Shaping a minibinder for a bacterial S9 peptidase

How does a small protein hold on to a surface that mixes backbone hydrogen-bonding groups, greasy side chains and charges of both signs? Water already satisfies the polar groups, so a binder must compensate for whatever water it displaces. That is the problem posed by this site on a bacterial peptidase S9 prolyl oligopeptidase catalytic domain-containing protein.

The target sequence: MRAILITQFLCLLFTGPSGAQTESAQPNDTWGRTIPRTLEHEGQTYAWSVMIPRSANEGGRALLFLHGAGECGTDGKRNLKVGLPKHIRDNPDQWPFVVIVPQKPTRNSEWEDHEEAVLKMLDLCAEEGLIDPDRLAITGLSQGGHGTIMLASRNPGRFKAAAAVCGYVDRRIDKEGNWVDKRGAQPTDKAVKLAAKRLVDTPVWLVHGDADQIISVEESRALEEAMGVFVRQNPGSSSKTYIEHQDVGHNVWDHAYSDTRLAEWFKEHTAE

The starting binder, 68 residues long: MSRSDRRYVLDLERVGPDQFVVTLYSPGSPRRPVRIRTYDDLSDREIAELAAHALGLSEAETRAALAR

Folding the sequences together gives this model.
Amino acid sequence: MRAILITQFLCLLFTGPSGAQTESAQPNDTWGRTIPRTLEHEGQTYAWSVMIPRSANEGGRALLFLHGAGECGTDGKRNLKVGLPKHIRDNPDQWPFVVIVPQKPTRNSEWEDHEEAVLKMLDLCAEEGLIDPDRLAITGLSQGGHGTIMLASRNPGRFKAAAAVCGYVDRRIDKEGNWVDKRGAQPTDKAVKLAAKRLVDTPVWLVHGDADQIISVEESRALEEAMGVFVRQNPGSSSKTYIEHQDVGHNVWDHAYSDTRLAEWFKEHTAE
Amino acid sequence: MSRSDRRYVLDLERVGPDQFVVTLYSPGSPRRPVRIRTYDDLSDREIAELAAHALGLSEAETRAALAR
């Protein structure tokens, strides 16, 4: 480059790219911003992120998002690729929530095996003023759909609403990291009834595709039926909605997280 | 438009006190049913809107499909 061009660039800096235009068009911040984090908990390093869409208010509404088996690790990147994080980047104004996105270290564990670490991440965000813990909801897909059901049912009152997408009820991985033998498509009656009982006062949104060959639709059908028993015994106890897509497979989360009614439902249940 | 190729027709069938099947009809496309179970106090119109959005219809397309 010529010295004259350098001088012209310096003269053009009278507009200063950083000082001349609106700050709304930052390269990585068009949709919002991501705060990468780590947590050391009981000898495990966890990667996690806080996503702040441009429409979100810090200290306000929040979502915990639990990813599927394919996004496990500690790189703090794969947890942001699939499901709600992708849909937030594509449509940030649809999701006016601060979103906490833990990364599960290994696919050979269930989300509830990491419950203490995840709850600590939420507590840290609340202590820092990034979220209002009284306006927090939970969602997740696949293995994270199971995690959504388990964390919401094991911590009643912690989450104002729960949306589980193509999830399951029975554990598929035991505490030693071994895959549990699946007996066809039906979840265990005891596990389903216990989850439904624990969720009686939690608004729940379930989504499943009836052609899912990875997680049978019978998992969501069984949970919805069991929740229906408790709702009929306690009319007006909490919102319960199930949406089943015909001829849709395991990728139903793109239907779920592009559905503006789901985002509206979360807003209704996290209202000030 | 007002023609039959407003083409999104939503057919709501109540199949139980809390269960609905909503089928989207569009010309030249397969029918796409969505099963909805809800215990919320929703009107038939609200159920149909829920299904339309789950099926990916825009607000304008939903409004046109429900304009009868």

The binder lays its third strand along a target strand, pairing backbones from the target's Lys240 to Gln246, while its helix rests against the target's Trp205, Ile243 and Arg261. Throughout, residues numbered above 200 belong to the target and the rest to the binder. Every structure and every change in binding here is computed, and none is measured. Each candidate is built from, and compared with, the parent sequence, meaning the best design so far.

Q: True or false: threonine in place of the binder's Leu50 changes binding very little.

A: False; predicted binding deteriorates. From the helix, leucine nestles against the target's Trp205 and Ile243, whereas threonine only grazes them. A shorter, more polar side chain probably covers this hydrophobic patch less well. Leucine stays.

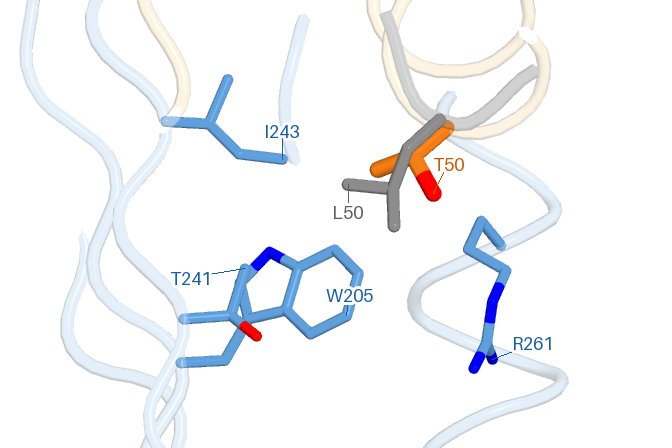
Threonine (orange) in place of Leu50 (gray), with the target's Trp205, Thr241, Ile243 and Arg261 in blue. Each close-up shows one of several predicted models, with close polar atoms joined by dashes; the text follows the consensus of the predictions, so the two can differ.

Q: Is a candidate with lysine in place of Val34 and histidine in place of Leu50 worse at binding than the parent sequence?

A: Yes, it is predicted to be far worse, and no reliable bound arrangement emerges. In the parent, Val34 on the third strand brushes the target's Ile243, Glu244 and His245. Both replacements bring polar groups toward Ile243, which may be costly, but their effects cannot be separated. Neither is kept.

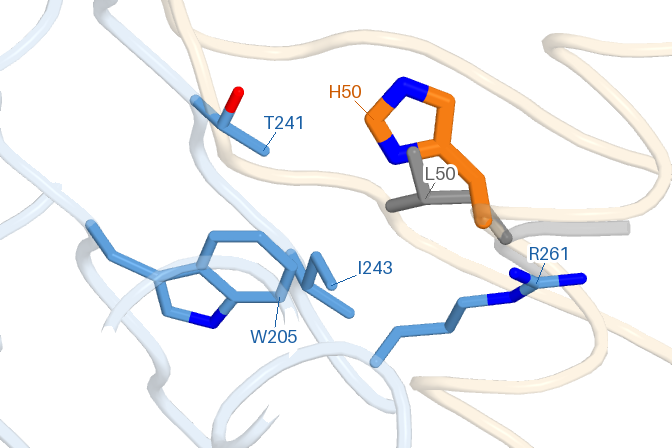
Histidine in place of Leu50, overlaid on the parent's pose beside the target's Trp205, Thr241, Ile243 and Arg261.

Q: Will the target be bound less tightly with valine in place of Arg37?

A: No, the prediction is for much tighter binding. This third-strand position gives up a salt bridge to the target's Glu224 but still lies against that residue and keeps its backbone hydrogen bond to Tyr242. Valine also packs against Tyr242, and the binder's Val34 settles onto His245. Branched close to the backbone, valine suits strands and may steady the pairing. This candidate becomes the parent sequence.

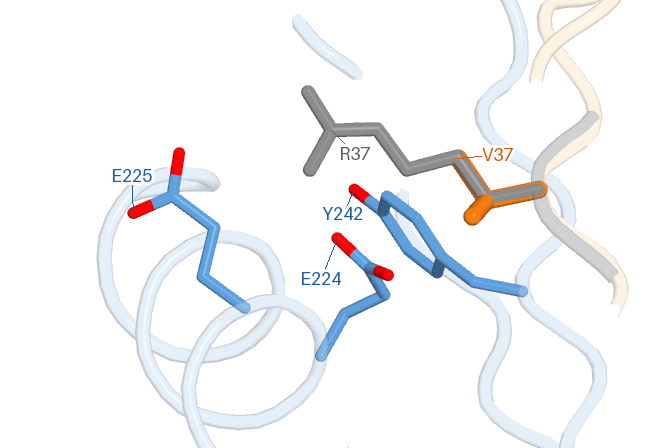
Valine in place of Arg37, with the target's Glu224, Glu225 and Tyr242.

Q: Is binding preserved with serine in place of Asp40?

A: No, modelled binding is reduced. In the loop after the third strand, aspartate rests against the target's Ser239 and hydrogen-bonds to it. Serine hardly makes contact, perhaps because its reach is shorter, and the parent keeps aspartate.

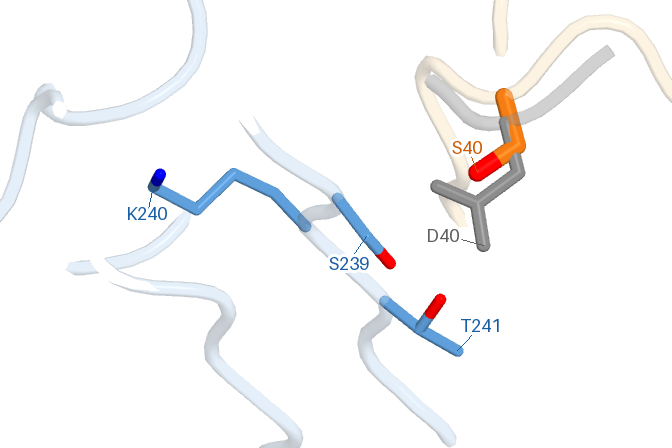
Serine in place of Asp40, with the target's Ser239, Lys240 and Thr241.

Q: Would a candidate with threonine in place of Ser58 outcompete the parent sequence for the target?

A: Plausibly not; in the prediction they look evenly matched. Neither side chain makes lasting contact with the target from this loop, and the replacement is set aside.

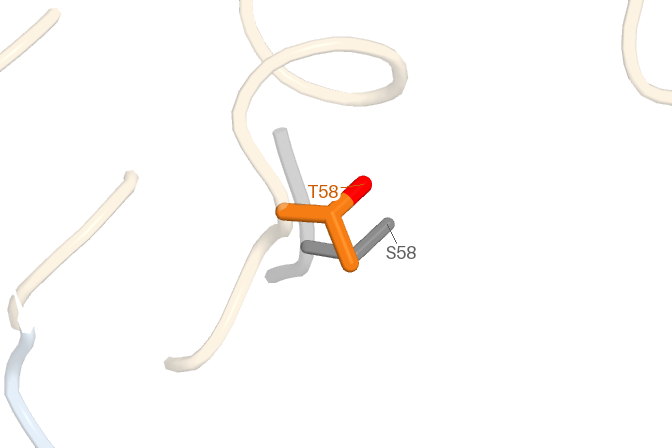
Threonine in place of Ser58, with no target residue near enough to draw.

Q: True or false: lysine in place of Tyr39, together with leucine in place of Asp40, makes little difference to binding.

A: False; computed binding deteriorates sharply. Tyr39, in the loop, hydrogen-bonds to the target's Glu224 and lies over Gly228 and Val231. Lysine still contacts those two and forms a salt bridge with Glu224, but it brings positive charge close to Arg232. Leucine touches Ser239 without aspartate's hydrogen bond. Repulsion and the missing bond may both contribute, and the pair is dropped.

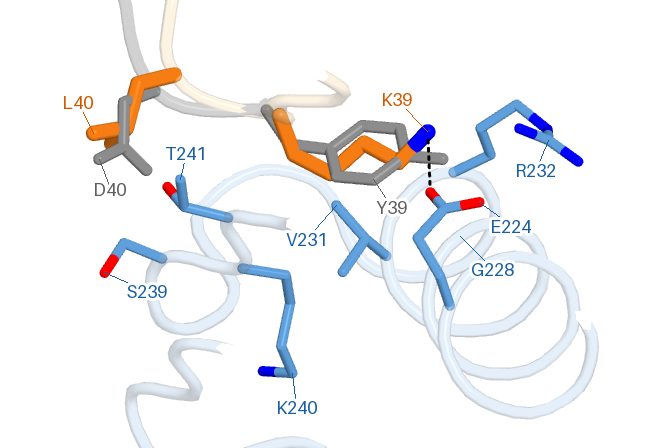
Lysine in place of Tyr39 and leucine in place of Asp40, with target residues including Glu224, Gly228, Val231, Arg232 and Ser239.

Q: Does leucine in place of Tyr39 make a poorer binder than the parent sequence?

A: Yes, far poorer by prediction, with no trustworthy complex to inspect. Leucine has neither tyrosine's hydroxyl for Glu224 nor its flat ring to lay over Gly228, which suggests that hydrophobicity alone is not enough here. Tyrosine remains.

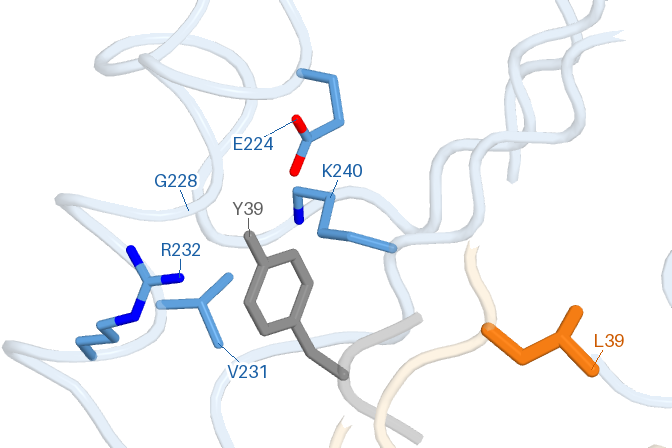
Leucine in place of Tyr39, overlaid on the parent's pose near the target's Glu224, Gly228, Val231, Arg232 and Lys240.

Q: Will the target be held less tightly with asparagine in place of Ala54?

A: Yes, the expected hold is much weaker. Alanine's methyl group on the helix sits against the target's Ile243. The candidate cannot be placed with confidence, so it is only an inference that a larger, polar side chain crowds this spot. Alanine is retained.

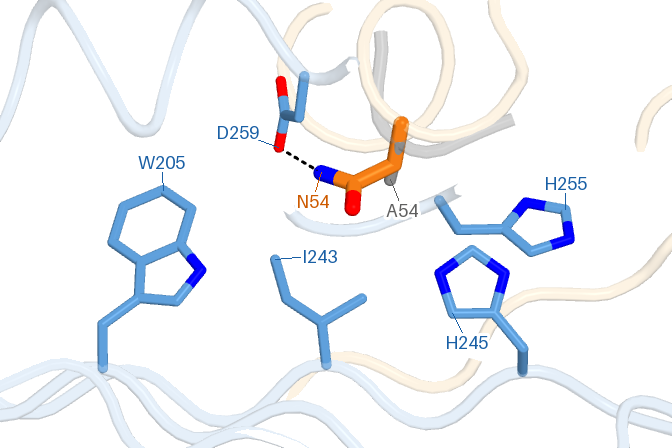
Asparagine in place of Ala54, with the target's Trp205, Ile243, His245, His255 and Asp259.

Q: Does binding hold up with leucine in place of Ile36?

A: No, it is predicted to weaken. On the third strand, isoleucine only skims the target's Tyr242 and Ile243. Leucine makes fuller contact with Ile243, yet the binder's Thr38 loses its hydrogen bond to Thr241. Moving the side chain's branch point may shift the strand, so that a local gain costs more elsewhere. Isoleucine stays.

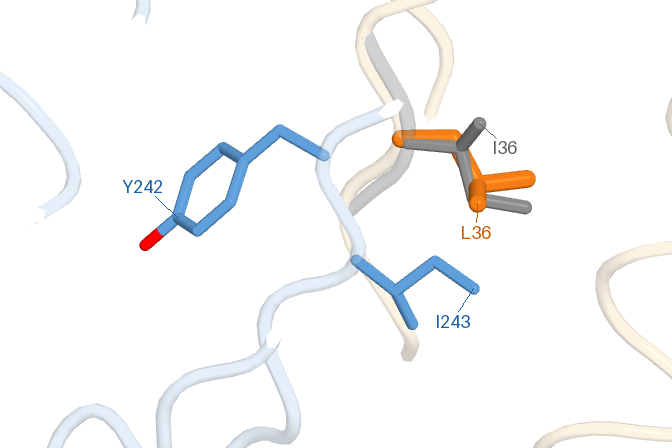
Leucine in place of Ile36, with the target's Tyr242 and Ile243.

Q: Would tryptophan in place of Val37 let a candidate outcompete the parent sequence?

A: No, it is expected to lose by a wide margin, and no convincing binding mode is found. Valine fits against the target's Glu224 and Tyr242. Since both arginine and tryptophan fare much worse, the position seems to favor a compact side chain, and valine is kept.

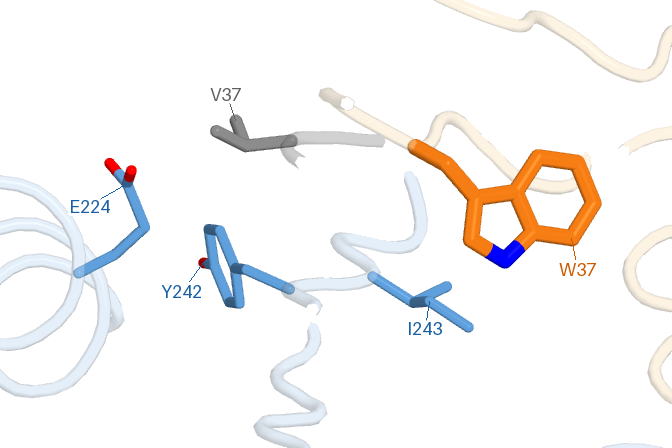
Tryptophan in place of Val37, overlaid on the parent's pose beside the target's Glu224, Tyr242 and Ile243.

Q: True or false: arginine in place of Gln19, with glutamine in place of Pro33, leaves binding much as it is.

A: False; predicted binding improves. On the second strand, Gln19 has no stable target partner, whereas arginine forms a salt bridge with Glu224. Gln33 preserves proline's packing and backbone hydrogen bond with the target's Gln246. Meanwhile the binder's Val34 gains packing against Ile243 and Glu244, and its Asp18 loses a salt bridge to Arg232. The new charge pair may help, as may freeing the third strand from proline's rigid ring, but neither replacement is tested alone. Both enter the parent sequence.

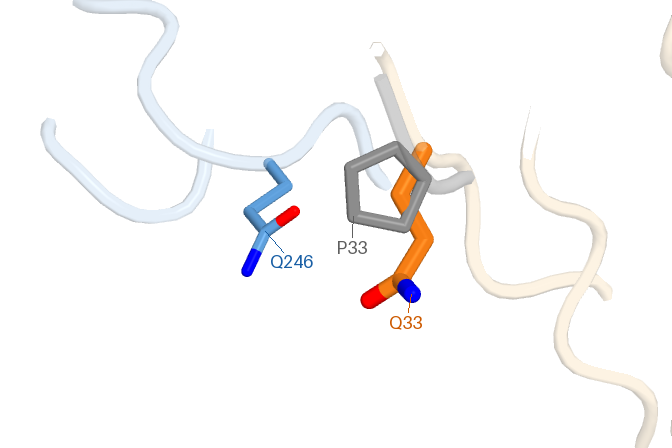
Glutamine in place of Pro33, with the target's Gln246.

Q: Is a candidate with aspartate in place of Ser2 and alanine in place of Leu24 a worse binder than the parent sequence?

A: No, their computed binding is comparable. These positions, in a loop and the second strand respectively, engage the target neither before nor after. The binder's Tyr39 picks up contact with Lys240 to no evident benefit, and the parent is unchanged.

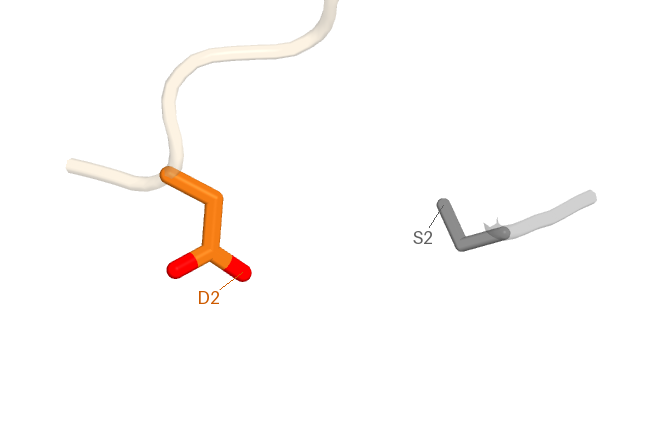
Aspartate in place of Ser2, with the old binder overlaid on the new pose and no target residue near enough to draw.

Q: Will the grip on the target loosen with leucine in place of Arg35?

A: Yes, it is predicted to loosen greatly, leaving no dependable model of the complex. On the third strand, arginine meets the target's Glu244 through packing, a backbone hydrogen bond and a salt bridge, despite the like charge of Arg221 nearby. Leucine cannot supply that salt bridge, which may matter more than relieving the repulsion. Arginine remains.

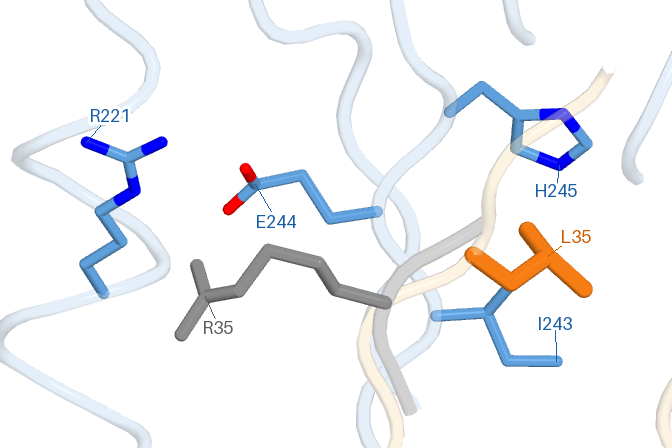
Leucine in place of Arg35, overlaid on the parent's pose near the target's Arg221, Ile243, Glu244 and His245.

Q: Is binding preserved with aspartate in place of Arg7 and lysine in place of Tyr25?

A: Yes, modelled binding is essentially preserved. Although both replacements alter charge, neither loop position 7 nor second-strand position 25 has a persistent target contact in either design. They are not carried forward.

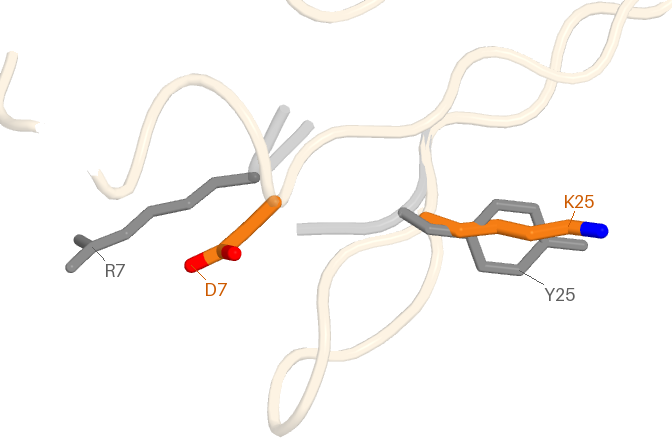
Aspartate in place of Arg7 and lysine in place of Tyr25, with no target residue close enough to show.

Q: Would aspartate in place of both Arg7 and Glu49 give a candidate the edge over the parent sequence?

A: Plausibly not; they are predicted to be evenly matched. Position 7 again stays out of contact. On the helix, Glu49 pairs with the target's Arg261 in the starting design but has no steady partner in this parent. Aspartate restores that salt bridge, and the contacts do not explain why no gain follows. The parent stands.

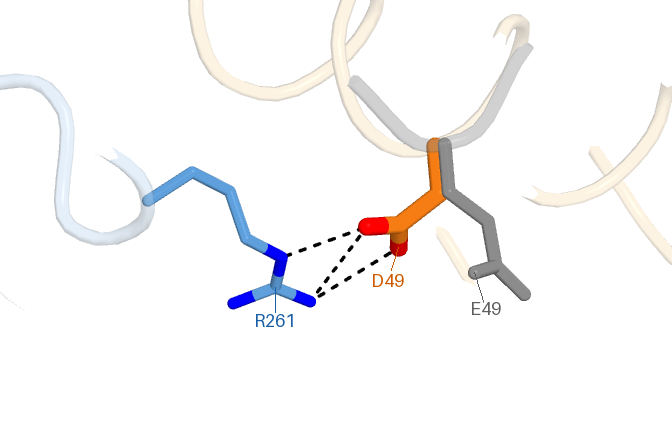
Aspartate in place of Glu49, with the target's Arg261.

Q: True or false: glutamine in place of Arg14 changes binding very little.

A: True, according to the prediction. Neither residue keeps contact with the target from the first strand. Elsewhere, the binder's Tyr39 gains packing against Lys240 while Thr38 loses its hydrogen bond to that residue's backbone. The replacement is not adopted.

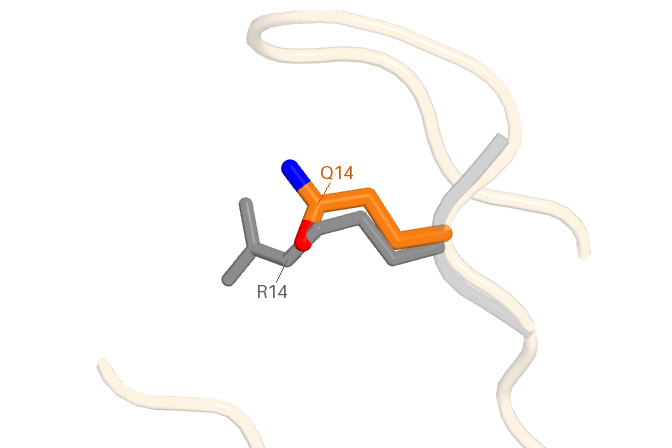
Glutamine in place of Arg14, with no target residue close enough to show.

The best design overall carries arginine in place of Gln19, glutamine in place of Pro33 and valine in place of Arg37. It is predicted to bind far better than the starting design, and its interface is modelled with confidence.

Its sequence: MSRSDRRYVLDLERVGPDRFVVTLYSPGSPRRQVRIVTYDDLSDREIAELAAHALGLSEAETRAALAR

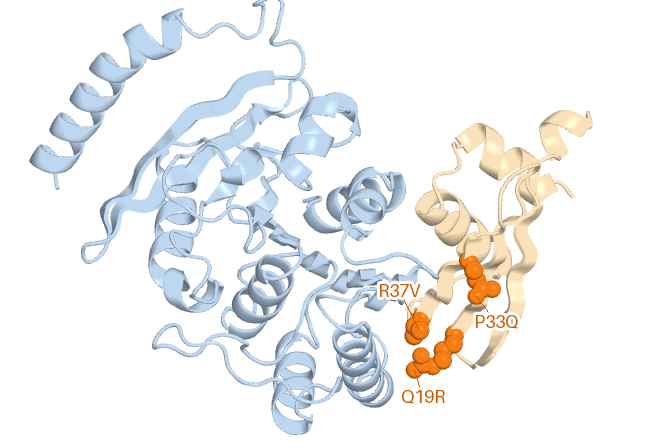
The whole final complex, with the target pale blue, the binder pale orange and the side chains that differ from the start as orange spheres.

What, then, does this target want? The predictions favor a binder strand paired along Lys240 to Gln246, with isoleucine at 36, compact valine at 37 and arginine at 35 to meet the target's Glu244. Beyond Thr38, which hydrogen-bonds to Thr241, they favor tyrosine at 39 to span Glu224, Gly228 and Val231, and aspartate at 40 to reach Ser239. On the helix, they favor leucine at 50 and small alanine at 54 over the hydrophobic patch around Ile243. Arginine at 19 and glutamine at 33 are favored as a pair.

The same predictions argue against polar replacements over that patch, long or bulky side chains at 37, and leucine at 35, 36 or 39. The replacements tried away from the interface change little, and an added salt bridge is no guarantee of better predicted binding.